Biochemist: The target is phosphoribosylpyrophosphate synthetase from Salibacter, possibly just one domain of it: MSNNQYNTLVEAIKELNNRGYKDELKIYDDLTVEDNNTRINSDDLQIDEHHRFEGMTNPADMSVLYAISKQNKKLGVVVDTYNPKEETAVSKLIQKLEEK

The starting nanobody, numbered sequentially along its chain, is: QVQLQESGGGLVQAGGSLRLSCAASGSISNFNIGGWYRQAPGKQRELLASILRSGYAEYADSVKDRFTISRDNAKNTVYLQINSLKPEDTAVYYCNSLRFTSDGGTTDYWGQGTQVTVSS

Predicted starting complex, target first:
Amino acid sequence: MSNNQYNTLVEAIKELNNRGYKDELKIYDDLTVEDNNTRINSDDLQIDEHHRFEGMTNPADMSVLYAISKQNKKLGVVVDTYNPKEETAVSKLIQKLEEK
Amino acid sequence: QVQLQESGGGLVQAGGSLRLSCAASGSISNFNIGGWYRQAPGKQRELLASILRSGYAEYADSVKDRFTISRDNAKNTVYLQINSLKPEDTAVYYCNSLRFTSDGGTTDYWGQGTQVTVSS
Repeated sequence: MSNNQYNTLVEAIKELNNRGYKDELKIYDDLTVEDNNTRINSDDLQIDEHHRFEGMTNPADMSVLYAISKQNKKLGVVVDTYNPKEETAVSKLIQKLEEK
Repeated sequence: QVQLQESGGGLVQAGGSLRLSCAASGSISNFNIGGWYRQAPGKQRELLASILRSGYAEYADSVKDRFTISRDNAKNTVYLQINSLKPEDTAVYYCNSLRFTSDGGTTDYWGQGTQVTVSS
């Protein structure tokens, strides 16, 4: 689901947490995500929904919140900022998940 | 149980700066999301800034150029640097910690507030 129903990032994270996305995820350089001491490969992950936050800042400060799951198990959220000069582990993961 | 203690407020001249601190005690989960709010007499409490555990921060447009939120996870503390202060910044400033619970909800914890008074 893609929408822009939330006024702030905090609002969105609270609602996603209430729907089962329990934590902010740490993305490692090998594009894995930790879930309870187990590393999950990006091949097993999917994006369930995303929310853009552009009313707060100019386009260079735009942020996107992603809700991430594994095989119907909701995991958590990640936040990515648009920065064409800097490719982070988060942005690499998101690009890979979107190509699936 | 998480308890939050704000400090660093006070009386300051217009144009001056303060650094507010919010120390969390009790739970070791730290701030999942740290936040700073303010409330002037007769006004609604407004969100100024929030910061994720990763350090990712969001600001209200009204303060974006003057305020900076940061966190030190090892000290379980969130900071708000407030610069170029104006009399209209006079308010009680509140620290907030949003903590995710294991049963799928969230709990907000609030400090008692610290007064910031900006003289013209």

Structural biologist: None of these binders has been made or tested, so every structure and effect on binding is a prediction.

Biochemist: The first mutant changes the binder's S to T at position 54, Y to L at 56, L to F at 98 and D to E at 103. What happens?

Structural biologist: It is predicted to bind more weakly, so the starting design remains the incumbent. In the original CDR2, S54 hydrogen-bonds to target E24 and Y56 rests against target V79 and T81. In CDR3, L98 lies against target K14, while D103 only grazes target K22. The mutant has no reliable placement on the target, so I cannot single out a cause.

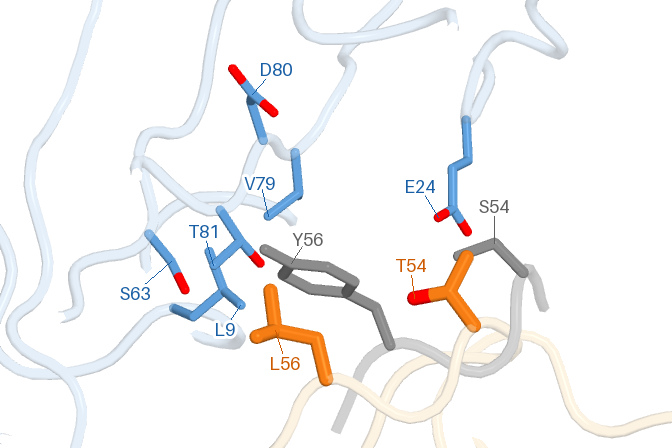
Y56L and S54T near target E24, V79 and T81, with old side chains gray, new ones orange and target residues blue. Each close-up shows one of several predicted models, with close polar atoms joined by dashes; some don't hold up in repeat predictions, and the text doesn't count them.

Biochemist: What about G to D at position 104 with T to E at 106?

Structural biologist: Predicted binding is about the same, and the incumbent stays. D104 gives up the glycine's faint target contacts. T106 sits against target N17, whereas E106 only brushes that residue and target K14. Neither new acid forms a salt bridge.

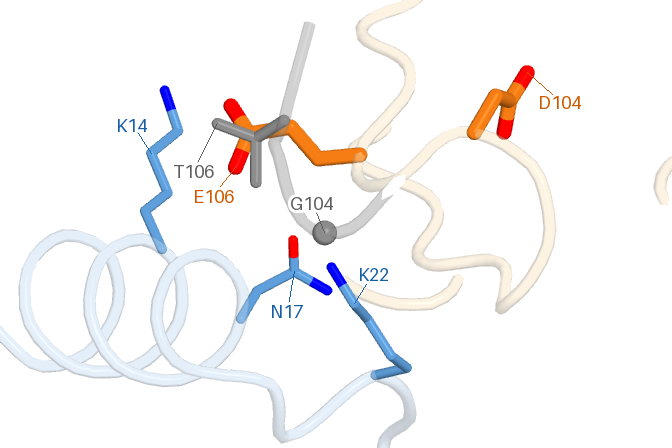
T106E and G104D with target K14, N17 and K22.

Biochemist: Next are L to V at position 52, E to Y at 58, Y to F at 59 and L to P at 98.

Structural biologist: These come out behind in the prediction and are dropped. Binder L52 normally nestles against target I13, E24 and V79, and binder E58 hydrogen-bonds to the backbone of target L9. Binder Y59 skims target M56, and L98 meets target K14. A shorter valine or a backbone-constraining proline could be costly, but the mutant's position is too uncertain to tell.

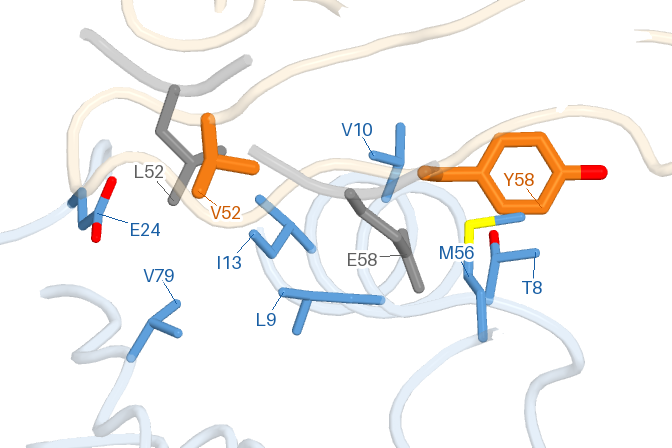
E58Y and L52V with target L9, I13, E24, M56 and V79.

Biochemist: And S to H at position 54 with F to I at 100?

Structural biologist: That pair is predicted to destabilize the complex, so neither is kept. Binder F100 spreads its ring across target I13, N17, K22 and D23, which isoleucine may be unable to cover. Histidine may also be too bulky to copy serine's bonding to target E24. Both are guesses, as no dependable bound arrangement emerges.

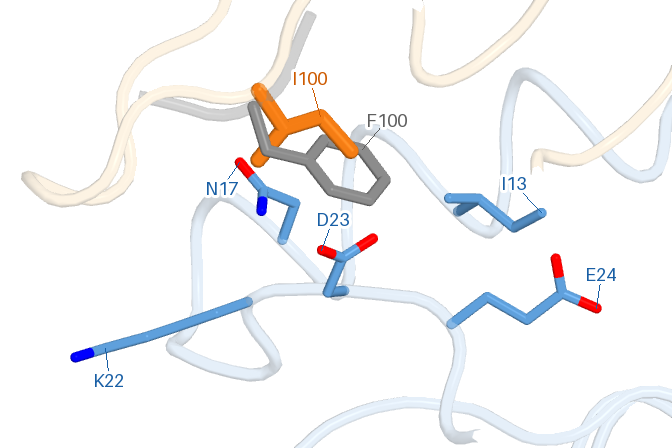
F100I with target I13, N17, K22 and D23.

Biochemist: How does S to D at position 102 fare with T to N at 106?

Structural biologist: It is predicted to bind more tightly and becomes the incumbent. Where T106 simply touches target N17, N106 lies along target K14 and hydrogen-bonds to its backbone and to target N17 and N18. An amide both donates and accepts hydrogen bonds, which suits this polar stretch of helix. Binder N32 also gains contact with target D23. Position 102 has no lasting contact either way, so N106 is the likelier contributor, though it is not isolated.

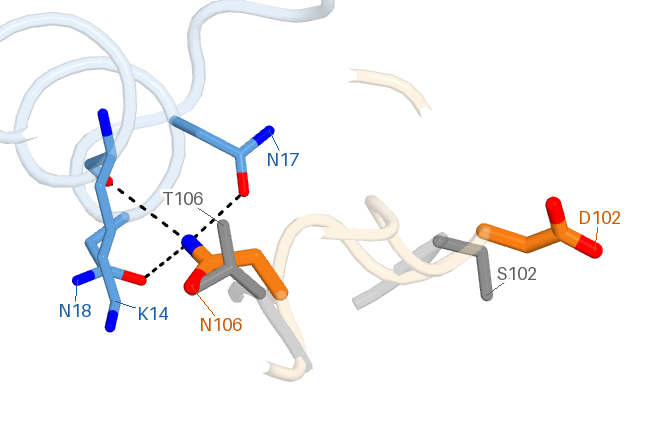
T106N and S102D with target K14, N17 and N18.

Biochemist: What does E to S at position 58 do alone?

Structural biologist: It leaves predicted binding essentially unchanged, so E58 stays. Serine loses the hydrogen bond to the backbone of target L9 and hardly reaches that residue. Apparently the glutamate's contacts are worth less than they look.

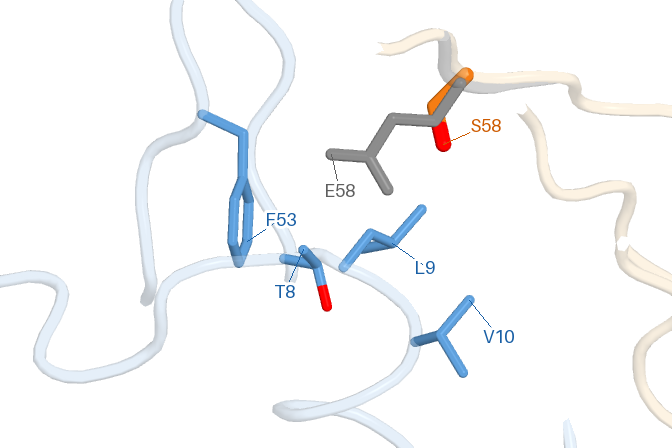
E58S with target T8, L9 and V10.

Biochemist: And Y to I at position 56?

Structural biologist: This mutant comes out ahead in the prediction and is the new incumbent. The tyrosine touches target L9, V79 and T81 and hydrogen-bonds to target S63. Isoleucine keeps only V79 and T81. Since the gain comes despite lost contacts, I infer that a compact, branched hydrophobe fits this strand surface better than the ring.

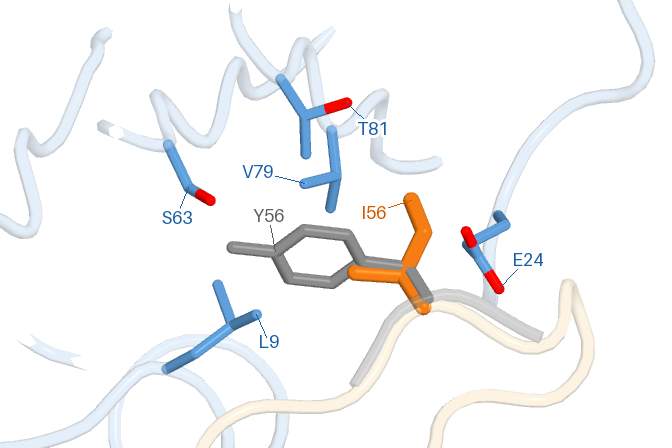
Y56I with target L9, S63, V79 and T81.

Biochemist: Now R to L at position 53 with N to Y at 106.

Structural biologist: The pair is predicted to bind more weakly and is discarded. L53 retains the backbone hydrogen bond to target E24 but loses arginine's salt bridge with target D23. Y106 still leans on target K14, without asparagine's hydrogen bonds. Either polar loss could matter, and binder L47 and F100 also lose touch with target T8 and K22, respectively.

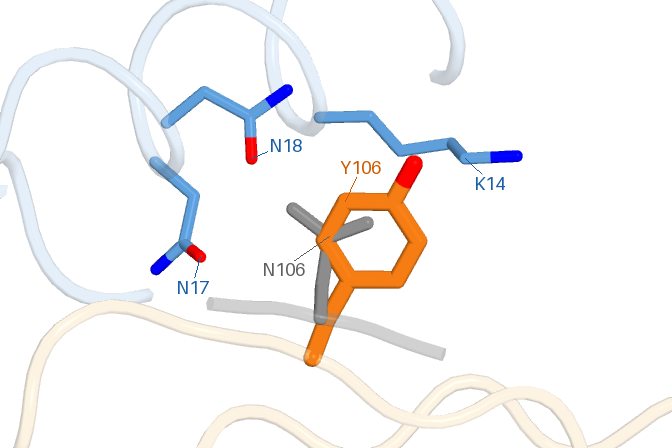
N106Y with target K14, N17 and N18.

Biochemist: What of L to V at position 98 with T to Y at 101?

Structural biologist: Together they are predicted to stabilize the complex, and both join the incumbent. Valine meets target K14 as leucine does, and position 101 makes no consistent target contact before or after. Binder G105 gains a backbone hydrogen bond to target N17, while binder L52 loses contact with target V79. CDR3 may be settling better against the helix, but I cannot say which mutation is responsible.

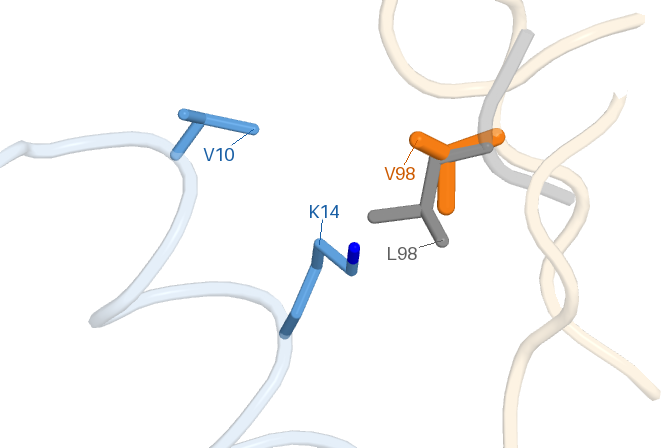
L98V with target V10 and K14.

Biochemist: In CDR1, take I to S at position 28, S to F at 29, N to S at 30 and F to E at 31.

Structural biologist: This set is predicted to bind more tightly, and all of it is carried forward. None of the old residues holds the target, and of the new ones only E31 grazes it, at D23. Binder R53 gains a hydrogen bond to the backbone of target E24, but binder N32 lets go of target D23 and binder S50 eases off target V10. These contacts do not really explain the gain, which may reflect loop shape.

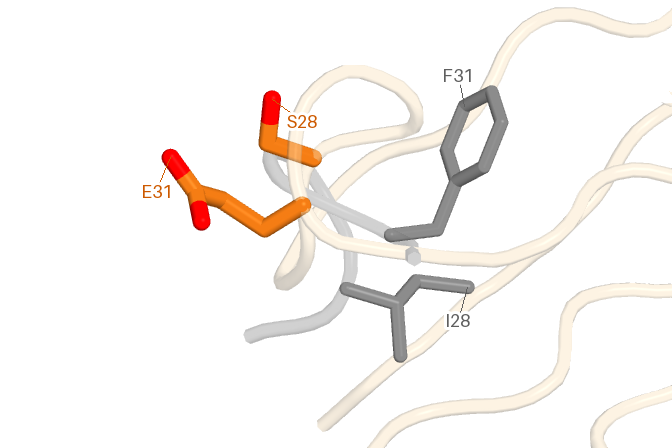
F31E and I28S, with the old binder overlaid on the new pose and no target residue near enough to draw.

Biochemist: Suppose we change S to L at position 50, L to K at 52, I to V at 56 and G to N at 105.

Structural biologist: That falls far behind in the prediction and is rejected. The binder shifts on the target. L50 presses against target L9 and V10, where serine only skims V10. K52 keeps target E24 but loses I13 and V79, V56 leaves target V79 and T81, and N105 lacks the glycine's backbone bond to target N17. Losing CDR2's hydrophobic grip is a plausible cause, though the mutations cannot be separated.

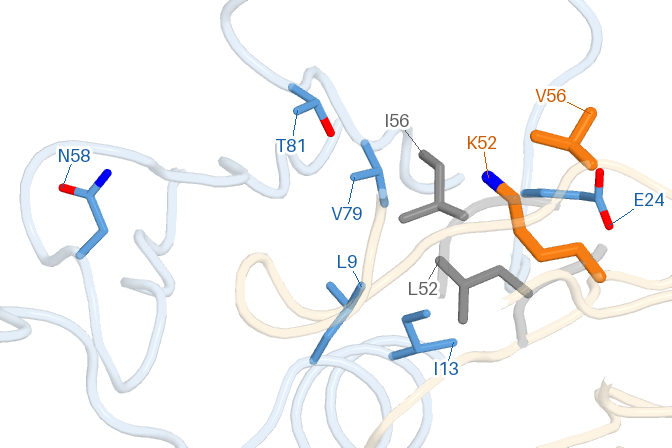
L52K and I56V with target I13, E24, V79 and T81.

Biochemist: How about G to N at position 104 with N to H at 106?

Structural biologist: The prediction is about level, so the incumbent stands. N104 lightly brushes target G20, Y21 and K22 as well as N17. H106 keeps contact with target K14 and a hydrogen bond to target N17, but drops the bonds to N18 and the K14 backbone. So asparagine's full network may be dispensable, unless N104 compensates.

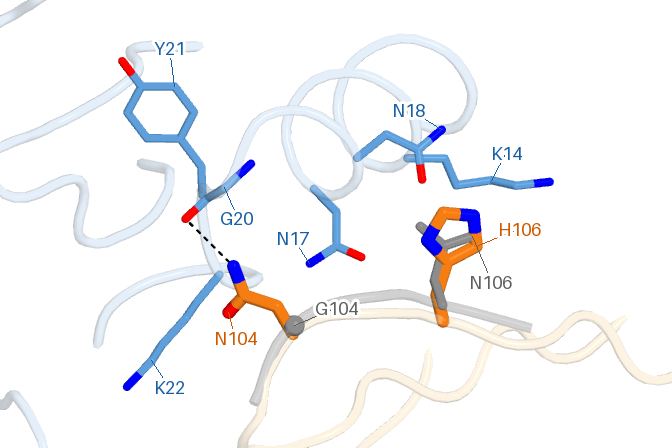
N106H and G104N with target K14, N17, N18 and K22.

Biochemist: Then E to K at position 31, I to E at 33, A to I at 57 and Y to G at 59?

Structural biologist: They are predicted to destabilize the complex and are left out. Binder I33 covers target V10 and I13. Glutamate there loses V10 and brings negative charge close to target D23 and E24, probably causing repulsion. G59 also loses the backbone-to-backbone hydrogen bond with target M56, and positions 31 and 57 lose their light contacts. A new contact between binder F100 and target K14 evidently does not make up for this.

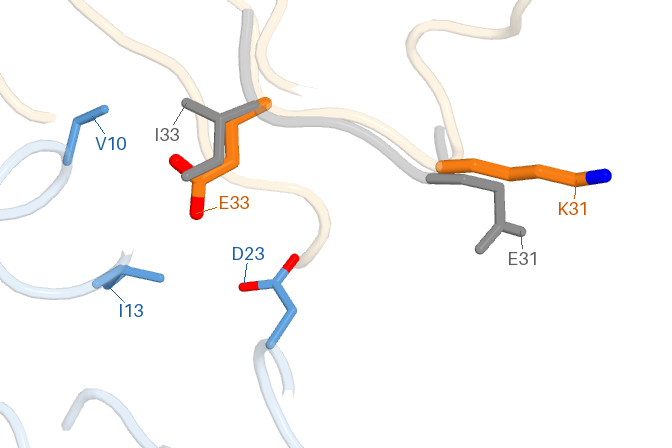
I33E and E31K with target V10, I13 and D23.

Biochemist: What happens with S to D at position 54 and V to R at 98?

Structural biologist: Predicted binding is much weaker, and both are dropped. No convincing complex forms, so I can only reason from the incumbent. Aspartate would face target E24 in place of a hydrogen-bonding serine, and arginine would sit beside target K14 in place of valine. Each would put like charges together.

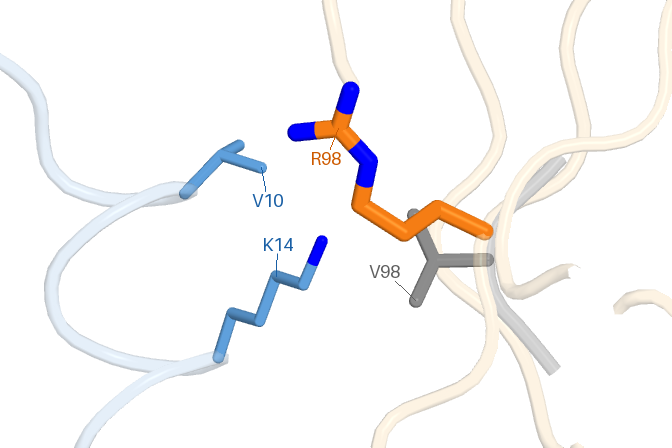
V98R with target V10 and K14.

Biochemist: And N to S at position 106 with D to N at 108?

Structural biologist: This mutant comes out behind in the prediction and is not kept. S106 scarcely reaches target N17 and loses asparagine's hydrogen bonds. N108 trades a salt bridge with target K14 for a neutral hydrogen bond. Both changes probably loosen the hold on the helix. Elsewhere, binder E58 and K64 lose their bonds to the backbones of target V10 and G55, respectively.

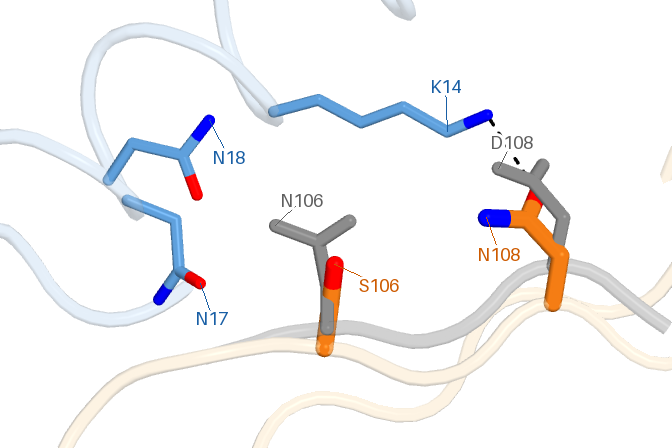
N106S and D108N with target K14, N17 and N18.

Biochemist: What about R to K at position 53?

Structural biologist: It makes no real difference to the prediction, so R53 remains. Lysine preserves the salt bridge with target D23 and the hydrogen bonds to target E24, although binder I33 slips off target V10. Either positive side chain seems to serve.

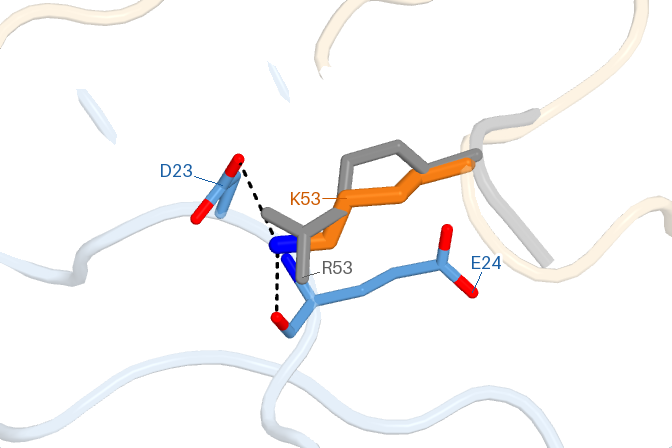
R53K with target D23 and E24.

Biochemist: Consider S to I at position 50 with F to Y at 100.

Structural biologist: That is predicted to destabilize the complex greatly, so the incumbent holds. Y100 touches target I13, N17 and D23, just as phenylalanine does. I50 pushes against target L9 and V10, while binder E58 loses its contacts with target T8, L9 and V10 and bonds to target S63 instead. Crowding at 50 would fit the earlier leucine mutant too, but tyrosine's added hydroxyl could also carry a cost.

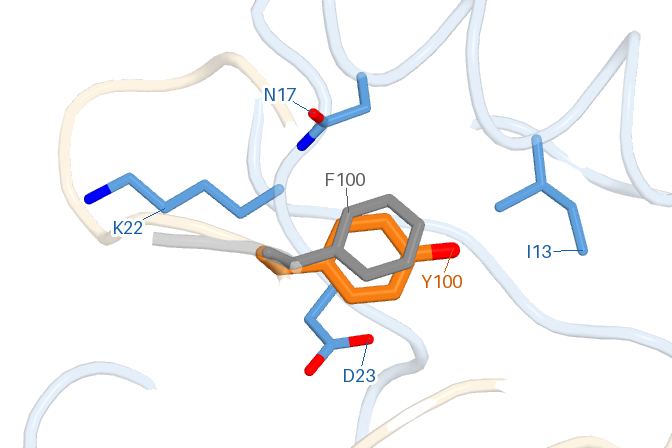
F100Y with target I13, N17 and D23.

Biochemist: How does V to L at position 98 do with G to E at 105?

Structural biologist: It lands far behind in the prediction, and neither mutation is retained. L98 still meets target K14, but E105 loses the glycine's backbone bond to target N17. Binder N106 gains some contact with N17, while binder E58, Y59 and K64 lose bonds to the target's backbone. Leucine is accommodated at 98 in earlier incumbents, so I suspect the loop needs glycine's flexibility at 105, though this pair cannot prove it.

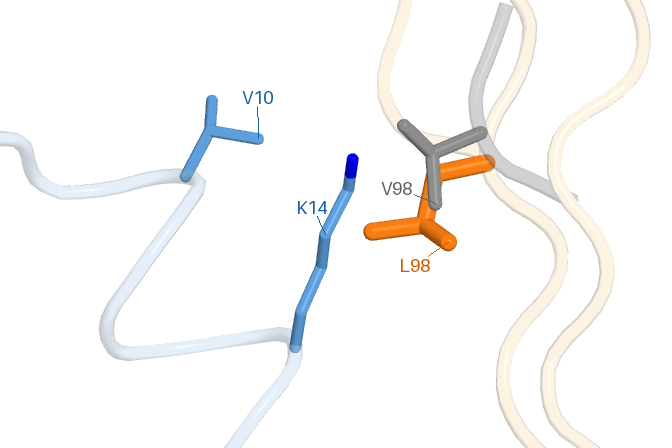
V98L with target V10 and K14.

Biochemist: And R to Y at position 53?

Structural biologist: It is predicted to bind much more weakly, so arginine stays. Tyrosine lies against target E24 and keeps the bond made by its own backbone, but loses the salt bridge with target D23 and the bond to E24's backbone. Alongside the lysine and leucine mutants, this suggests that positive charge is what matters here.

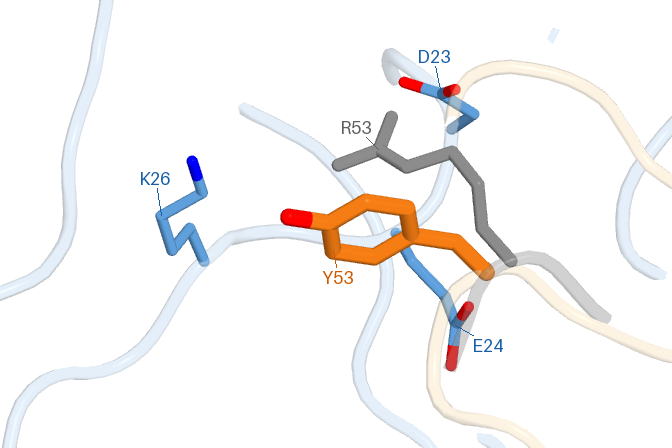
R53Y with target D23, E24 and K26.

Biochemist: Which design is best overall?

Structural biologist: The incumbent that emerges from the CDR1 mutations at 28 to 31, which also carries I56, V98, Y101, D102 and N106. It comes out far ahead of the start, with a confidently predicted interface: QVQLQESGGGLVQAGGSLRLSCAASGSSFSENIGGWYRQAPGKQRELLASILRSGIAEYADSVKDRFTISRDNAKNTVYLQINSLKPEDTAVYYCNSVRFYDDGGNTDYWGQGTQVTVSS

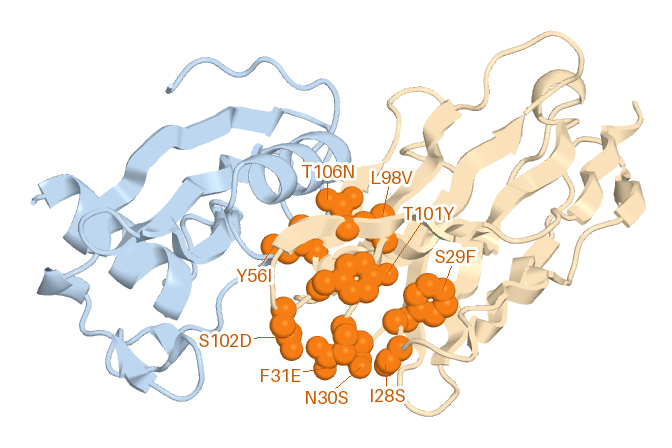
The whole final complex, with the target pale blue, the binder pale orange and side chains that differ from the start as orange spheres.

Biochemist: So what does this target want from a binder?

Structural biologist: The predictions favor hydrophobic side chains at binder positions 33, 52, 56 and 100, covering target V10, I13, V79 and T81, with isoleucine preferred over tyrosine at 56. For the acidic target loop at D23 and E24, they favor arginine or lysine at 53 and a hydrogen-bonding serine at 54. Along the target helix bearing K14, N17 and N18, they favor valine at 98, glycine at 105, a hydrogen-bonding side chain such as asparagine or perhaps histidine at 106, and aspartate at 108. Binder E58 is replaceable by serine despite its contacts.

The clearest thing to avoid is losing the positive charge at 53. The predictions also argue against acids at 33 or 54, arginine at 98, bulk at 50, lysine at 52 and replacing glycine at 105, although those warnings come from combined mutations and are less certain.